An aspartate sits on a helix of EutM, a shell protein of an Escherichia coli bacterial microcompartment, placing a negative charge beside a patch of leucine, isoleucine and valine side chains. That helix and the neighbouring strand form the site for an 82-residue minibinder.

The EutM target sequence is: MEALGMIETRGLVALIEASDAMVKAARVKLVGVKQIGGGLCTAMVRGDVAACKAATDAGAAAAQRIGELVSVHVIPRPHGDLEEVFPIGLKGDSSNL

The starting binder sequence is: DMLSKIKLALIILRMYVADAESPDVERILKFAESMAAEIDNLTRKETESRFNKMIRATKDKDLKAILQEFLSIILSIYEANS

Predicted complex (target, then binder):
């Protein structure tokens, strides 16, 4: 079961820079991008735990350099419901974060 | 690597618009796929021209604004690597 890495930024510029850094730093795949509300964006990657940690570390550094890093998370063994809740619930439902 | 970053921006554009409820979505998805497939052979001016055509064809105001933002980002990528 693959791990899930997530980066939340303010604005698309930081999100694109973070996503670029993540996919170049480790063997991960970008699997989702969602706008949460209030200008907040989340990018999600999958790979093994070490890859997701390396990716999100690199993405965090890139987001901080460009602008506004909000949060980073790595979920080593995500339950399938957790993945569906995050991608599905982000559009227009920021109160349930 | 300018081209890889532009290709990633096009992937993010597709993911960003995929859940929108608009007749313009399918056209934008096909546009982003076509751009990614051809971007290695496009100049900055050709890329901008194709984006501007898509922006003009897009009726949904929110999706039009999203396309304009992605164009601005992509042009910035070209400028950073010129």
């Amino acid at each position: 079961m693959e791990a899930l890495g997530m980066i939340e930024t303010r604005g698309l510029v930081a999100l694109i820079e973070a996503s670029d850094a993540m996919v170049k730093a480790a063997r991960v795949k970008l699997v989702g991008v969602k706008q949460i509300g209030g200008g907040l964006c989340t990018a999600m990657v999958r790979g093994d735990v070490a890859a997701c940690k390396a990716a999100t570390d690199a993405g965090a550094a890139a987001a901080q350099r460009i602008g506004e890093l909000v949060s980073v998370h790595v979920i080593p063994r995500p339950h399938g419901d957790l993945e569906e809740v995050f991608p599905i619930g982000l559009k227009g439902d920021s109160s349930n974060l | 690597d300018m081209l890889s970053k532009i290709k990633l921006a096009l992937i993010i554009l597709r993911m960003y618009v995929a859940d929108a409820e608009s007749p313009d979505v399918e056209r934008i998805l096909k546009f982003a796929e076509s751009m990614a497939a051809e971007i290695d052979n496009l100049t900055r001016k050709e890329t901008e021209s194709r984006f501007n055509k898509m922006i003009r064809a897009t009726k949904d105001k929110d999706l039009k604004a999203i396309l304009q933002e992605f164009l601005s980002i992509i042009l910035s990528i070209y400028e950073a690597n010129s």

Every structure and outcome here is computed, with each verdict resting on how a structure prediction model scores the interface and none on a laboratory measurement.

At the start, binder helix 1 runs across the site. Its Lys5 forms a salt bridge with target Glu17, its Leu8 lies against target Ser19 and Asp20, and its Ile12, Met15, Tyr16 and Asp19 follow the target strand from Leu30 to Gln35. From binder helix 4, Glu69, Phe70 and Ile73 cover target Leu12, Val13 and Ile16. Each mutant is made from, and compared with, the best design so far, called the reference.

The first mutant, Tyr16Leu on binder helix 1, has far stronger predicted binding. The tyrosine rests against target Leu12, Val33 and Gln35 and forms a hydrogen bond with Gln35. Leucine gives up that bond, keeps those neighbours and also reaches target Lys34. A compact nonpolar side chain probably fits beside the strand better than a large ring with a polar tip. This mutant becomes the reference.

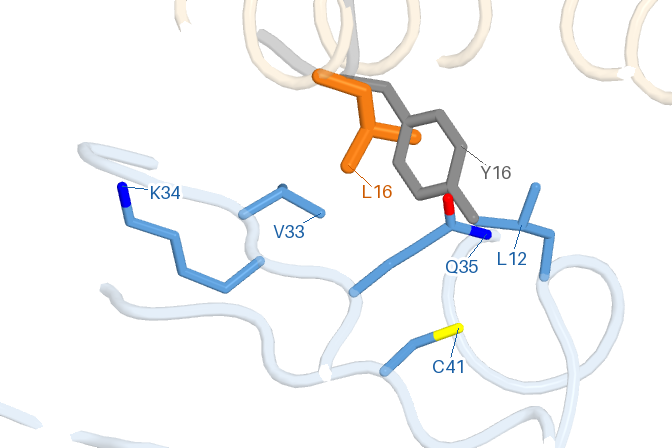
Tyr16Leu is shown near target Leu12, Val33, Lys34 and Gln35, with the old side chain in gray, the new one in orange and target residues in blue. Each close-up shows one of several predicted models, with close polar atoms joined by dashes; a bond that most other predictions lack is treated as absent in the text.

With Asp19Gln, one turn further along helix 1, computed binding goes up slightly. The aspartate's salt bridge to target Lys34 gives way to a hydrogen bond from glutamine to the backbone of target Val33. Exposed salt bridges are often worth little because water competes for both charges, and a fixed backbone group may be a steadier partner than a mobile lysine. The change is carried forward.

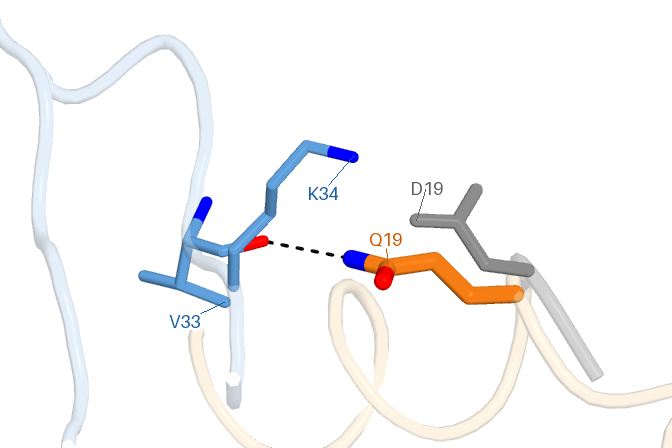
Asp19Gln is shown with target Val33 and Lys34.

Leu8Thr, earlier in the same helix, makes the modelled interaction stronger. Threonine still lies against target Ser19 and Asp20, and its hydroxyl adds a hydrogen bond to Asp20. Binder Ser4 now bonds to that aspartate too, although binder Ile12 loses touch with target Leu30, and binder Leu16 with target Lys34. The likely lesson is that a covered carboxylate is better served by a small hydroxyl partner than by hydrocarbon. Thr8 joins Leu16 and Gln19 in the reference.

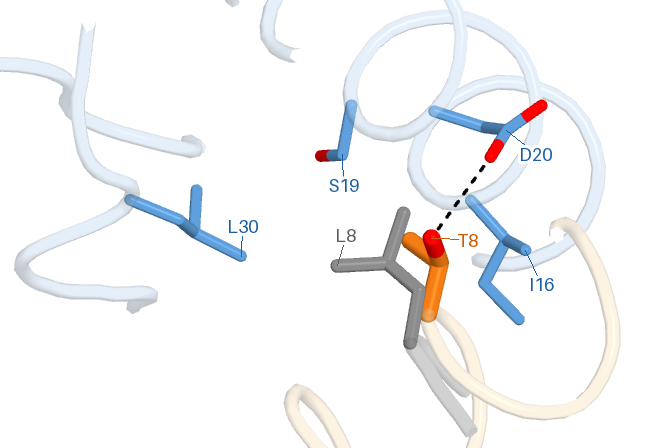
Leu8Thr is shown among target Ile16, Ser19, Asp20 and Leu30.

Ile11Gln leaves predicted binding about the same. The isoleucine, on helix 1, only grazes target Leu30, whereas glutamine settles against it, and binder Ile12 regains its own contact there. Extra contact with this leucine brings no evident benefit, and the change is not kept.

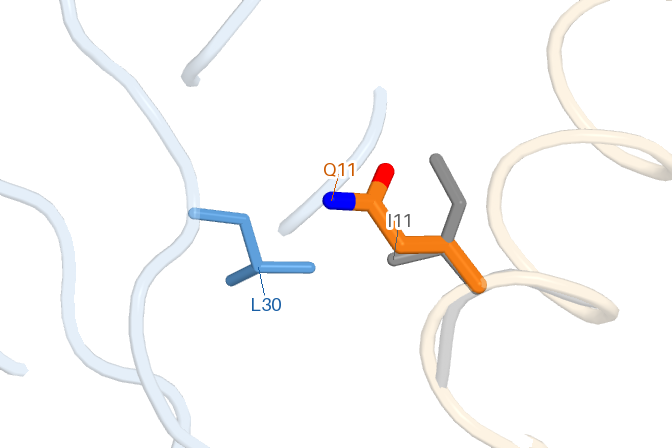
Ile11Gln is shown beside target Leu30.

Ser4Lys is predicted to impair binding severely. Near the beginning of helix 1, serine donates a hydrogen bond to target Asp20. Lysine instead lies against target Lys24, and the bond from binder Thr8 to the aspartate disappears as well. Losing both hydroxyl bonds probably explains the drop, perhaps aggravated by bringing two positive side chains together. Ser4 stays.

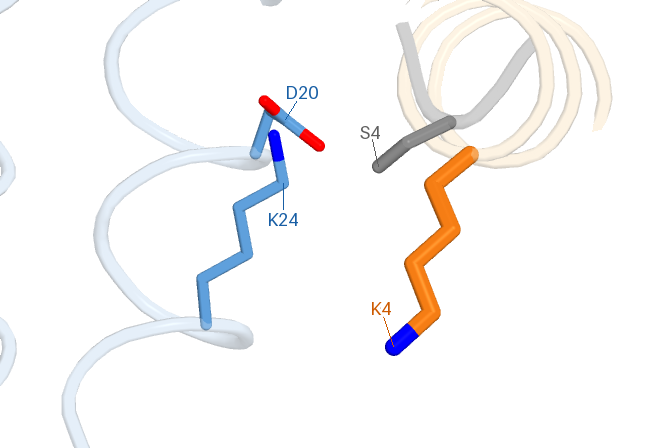
Ser4Lys is shown with target Asp20 and Lys24.

Ser4Tyr, at the same position, is inferior by the score. Tyrosine also trades the bond to target Asp20 for contact with target Lys24, but binder Thr8 keeps its hydrogen bond, which may be why the penalty is milder than with lysine. Tyrosine has a hydroxyl of its own, apparently held too far out to do serine's job.

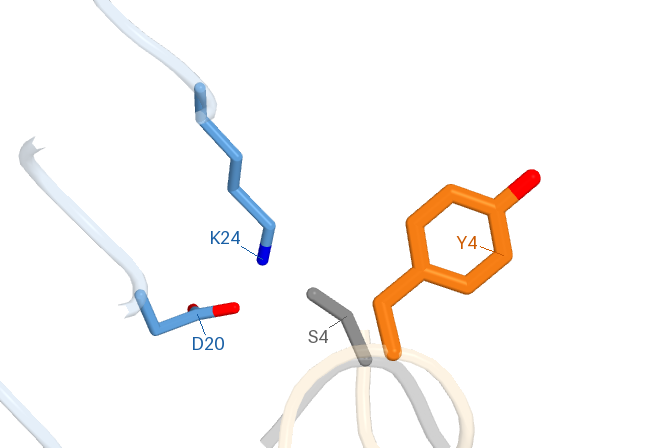
Ser4Tyr is shown near target Asp20 and Lys24.

On helix 4, Phe70Ile makes no clear difference to computed binding. The phenylalanine ring rests on target Leu12 and Ile16, which the shorter isoleucine hardly reaches. Meanwhile binder Leu16 picks up contact with target Leu12, possibly making up the loss. The ring seems dispensable, but with nothing gained the reference keeps it.

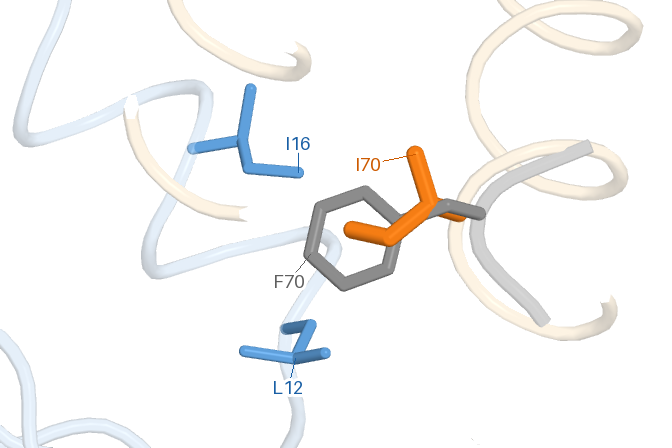
Phe70Ile is shown with target Leu12 and Ile16.

Computed binding goes down sharply with Thr8Lys, back on helix 1. Lysine forms a salt bridge with target Asp20 and reaches target Val23, giving up threonine's hydroxyl bond and its contact with target Ser19. Opposite charges look attractive on paper, yet both lysine and leucine fare worse than threonine here, suggesting that the position needs a short polar side chain. Thr8 is retained.

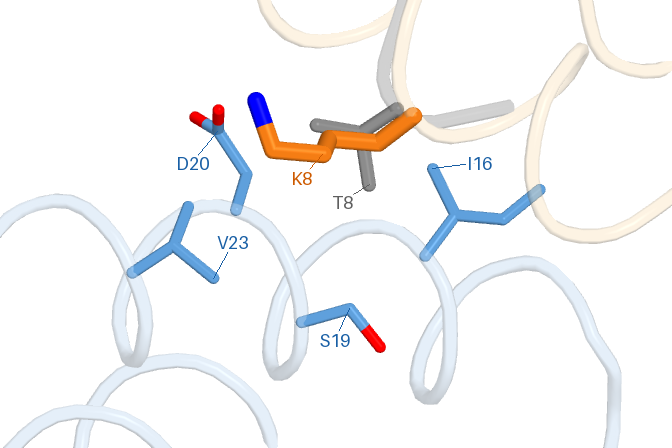
Thr8Lys is shown among target Ile16, Ser19, Asp20 and Val23.

Ile11Val is about level with the reference by the score. Both side chains merely brush target Leu30, so trimming a carbon alters little at this edge of helix 1. A new contact between binder Gln19 and target Pro87 brings no apparent advantage, and Ile11 remains.

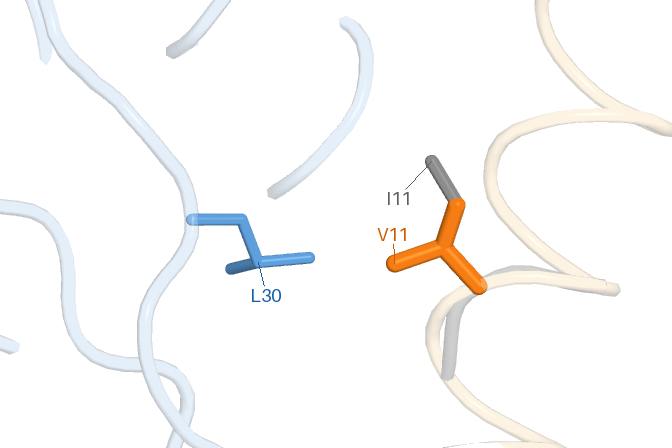
Ile11Val is shown beside target Leu30, with the old binder laid onto the new pose.

The modelled interaction is essentially unchanged by Asp40Glu. This position lies in a binder loop, where neither acid makes lasting contact with EutM. Elsewhere, binder Ile12 gains contact with target Leu30 and binder Ile73 loses it with target Leu12. That such contacts come and go after a remote change is a reason to read them cautiously. The reference is unaltered.

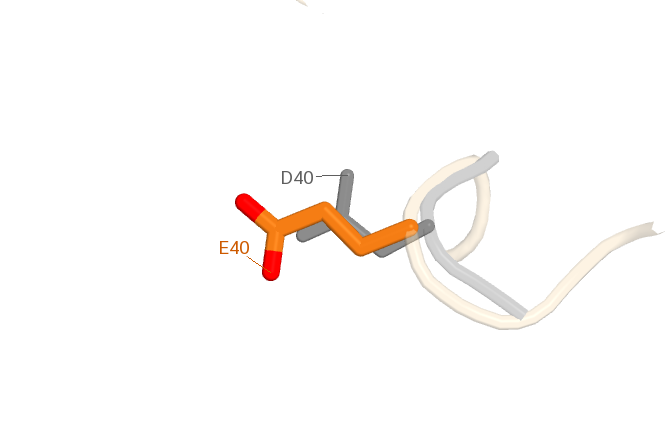
Asp40Glu is shown with no target residue close enough to be drawn.

Glu69Ile, on helix 4, gives much weaker predicted binding. Glutamate lies against target Leu12, presumably using the methylene groups of its side chain, while isoleucine scarcely touches it. Binder Leu16 also loses contact with target Gln35, though binder Ile12 gains target Leu15 and Leu30. These modest shifts do not fully explain so large a loss. A nonpolar neighbour on the target is no guarantee that a nonpolar replacement will help, and Glu69 stays.

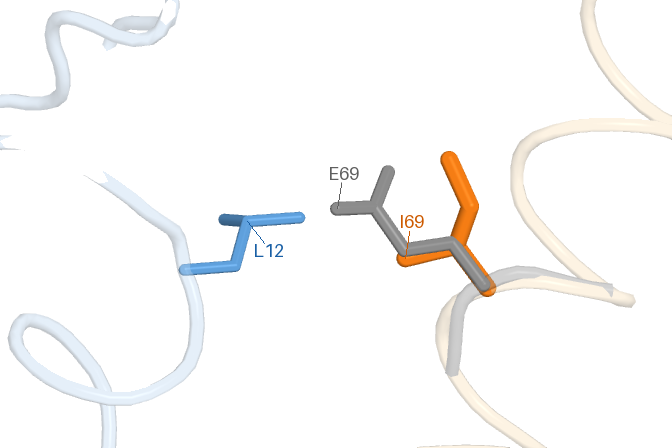
Glu69Ile is shown next to target Leu12.

Met15Ile weakens the modelled interaction. From helix 1, methionine stretches along target Leu30, Val31, Gly32 and Val33. Isoleucine loses Val31 and touches Leu97 at the end of the target chain, whose backbone also accepts a hydrogen bond from binder Arg14. These additions do not compensate. Glycine leaves a shallow space on the strand, which flexible, unbranched methionine probably covers better, and the change is dropped.

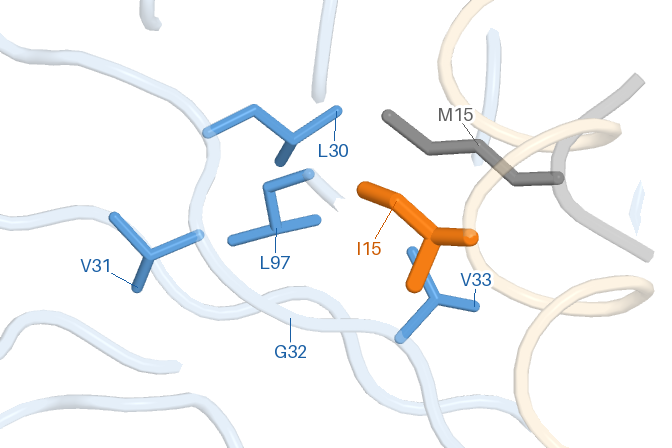
Met15Ile is shown with target Leu30, Val31, Gly32, Val33 and Leu97.

Leu16Ser is far inferior by the score. Leucine in the reference sits against target Val33 and Gln35, whereas serine offers only a hydrogen bond to Gln35. Binder Lys5 also stops packing against target Glu17. Serine is probably too small and polar to cover the valine, and its hydrogen bond seems a poor substitute, so leucine is kept.

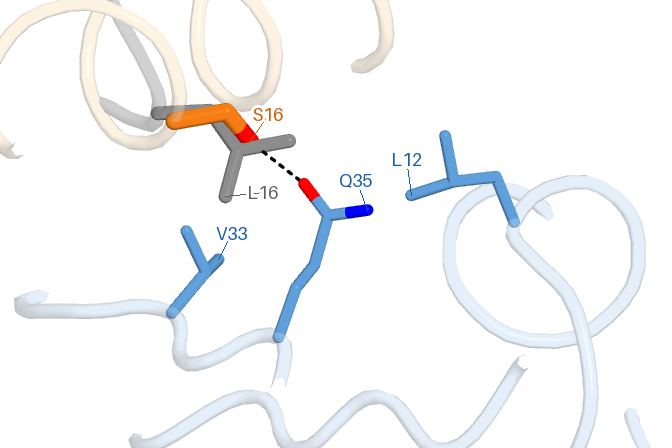
Leu16Ser is shown near target Leu12, Val33 and Gln35.

Predicted binding is much weaker for Gln19Trp. Glutamine's hydrogen bond to the backbone of target Val33 is lost. Tryptophan engages the target's C-terminal stretch instead, bonding to the backbone of Ile88 and lying against Ile88 and Gly89. Aspartate and glutamine both hold on to the strand, so the bulky ring may suffer from abandoning it. Gln19 remains in the reference.

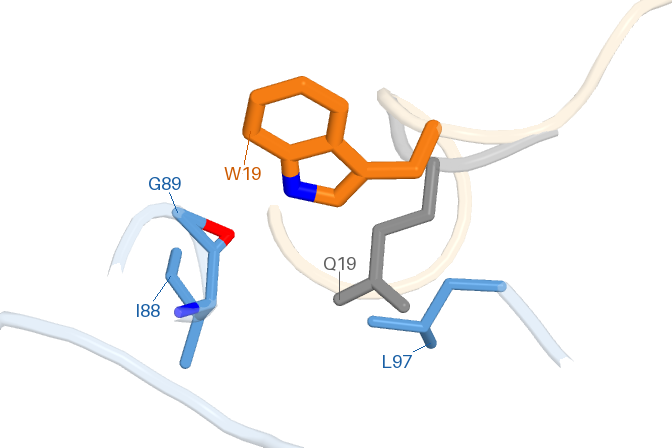
Gln19Trp is shown with target Ile88, Gly89 and Leu97, with the old binder laid onto the new pose.

With Met15Gln, computed binding goes down. Glutamine is unbranched and close to methionine in length, but of the target run from Leu30 to Val33 it contacts only Val33. Its amide presumably prefers water to this nonpolar surface. Together with the isoleucine mutant, this suggests that binder position 15 needs both reach and hydrophobicity, and methionine stays.

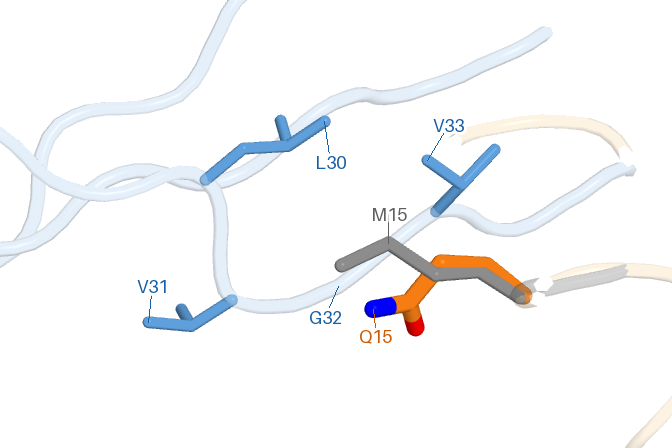
Met15Gln is shown along target Leu30, Val31, Gly32 and Val33.

Leu16Gln is predicted to impair binding. Glutamine touches target Gln35 and forms a hydrogen bond with it, but lacks leucine's contact with target Val33. Retaining some packing may explain why it loses less than serine. Tyrosine, serine and glutamine all bond to target Gln35, and all rank below leucine, which is again kept.

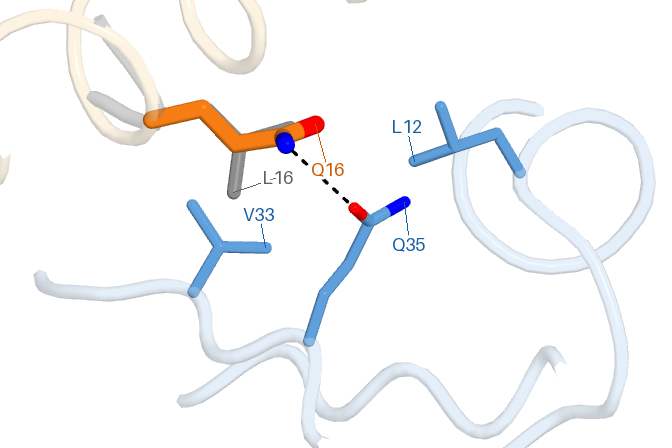
Leu16Gln is shown with target Leu12, Val33 and Gln35.

Leu16Met leaves computed binding roughly where it is. Methionine leans on target Leu12 in place of Val33 and Gln35, and binder Ile12 regains target Leu30. One hydrophobic contact appears to substitute for another, so a nonpolar side chain of moderate size may matter more here than its exact partner. The change is not adopted.

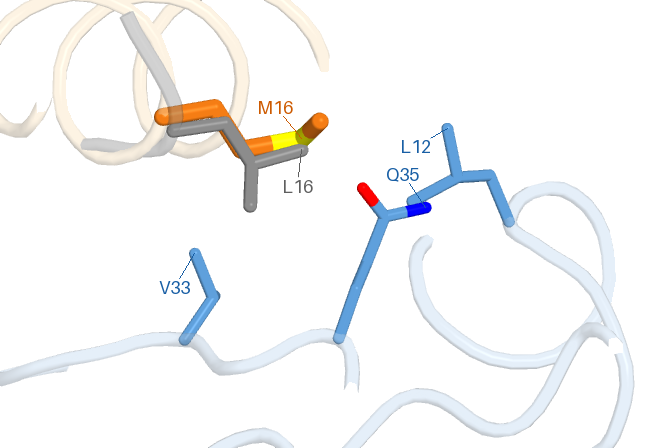
Leu16Met is shown beside target Leu12, Val33 and Gln35.

The best design of the series is Leu8Thr + Tyr16Leu + Asp19Gln. Its predicted binding is far stronger than that of the starting binder, and its interface is modelled with confidence.

Its sequence is: DMLSKIKTALIILRMLVAQAESPDVERILKFAESMAAEIDNLTRKETESRFNKMIRATKDKDLKAILQEFLSIILSIYEANS

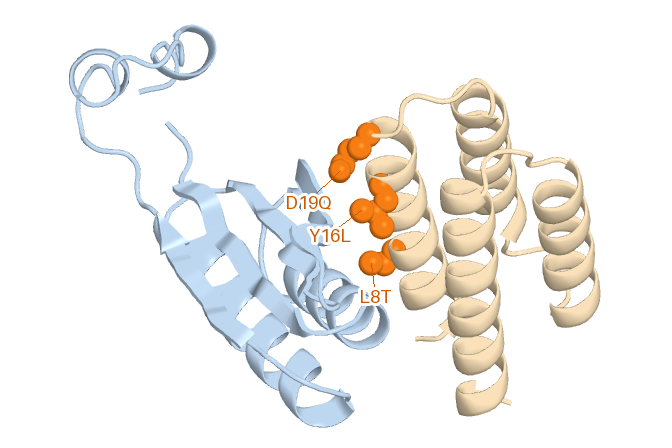
The whole final complex is shown with the target in pale blue, the binder in pale orange and the side chains that differ from the start as orange spheres.

The predictions favor a binder that meets target Asp20 with small hydroxyl side chains and covers the adjoining surface with nonpolar ones. On helix 1, Ser4 and Thr8 supply the hydrogen bonds to the aspartate. Binder position 15 does best with long, flexible methionine along the strand, and position 16 with leucine or, about equally, methionine. At binder position 19, a glutamine that reaches the strand backbone is slightly preferred to aspartate.

On helix 4, the predictions favor keeping Glu69 against target Leu12, while position 70 accepts phenylalanine or isoleucine. Binder Lys5 pairs with target Glu17, and binder Ala9, Ile12 and Ile73 gather around target Ile16, although no mutant tests these positions. The changes tried at binder positions 11 and 40 make little difference.

By the same predictions, the binder should avoid long or bulky side chains at positions 4 and 8, even a lysine that complements the aspartate's charge. It should also avoid isoleucine or glutamine at 15, polar residues or tyrosine at 16, tryptophan at 19 and isoleucine at 69.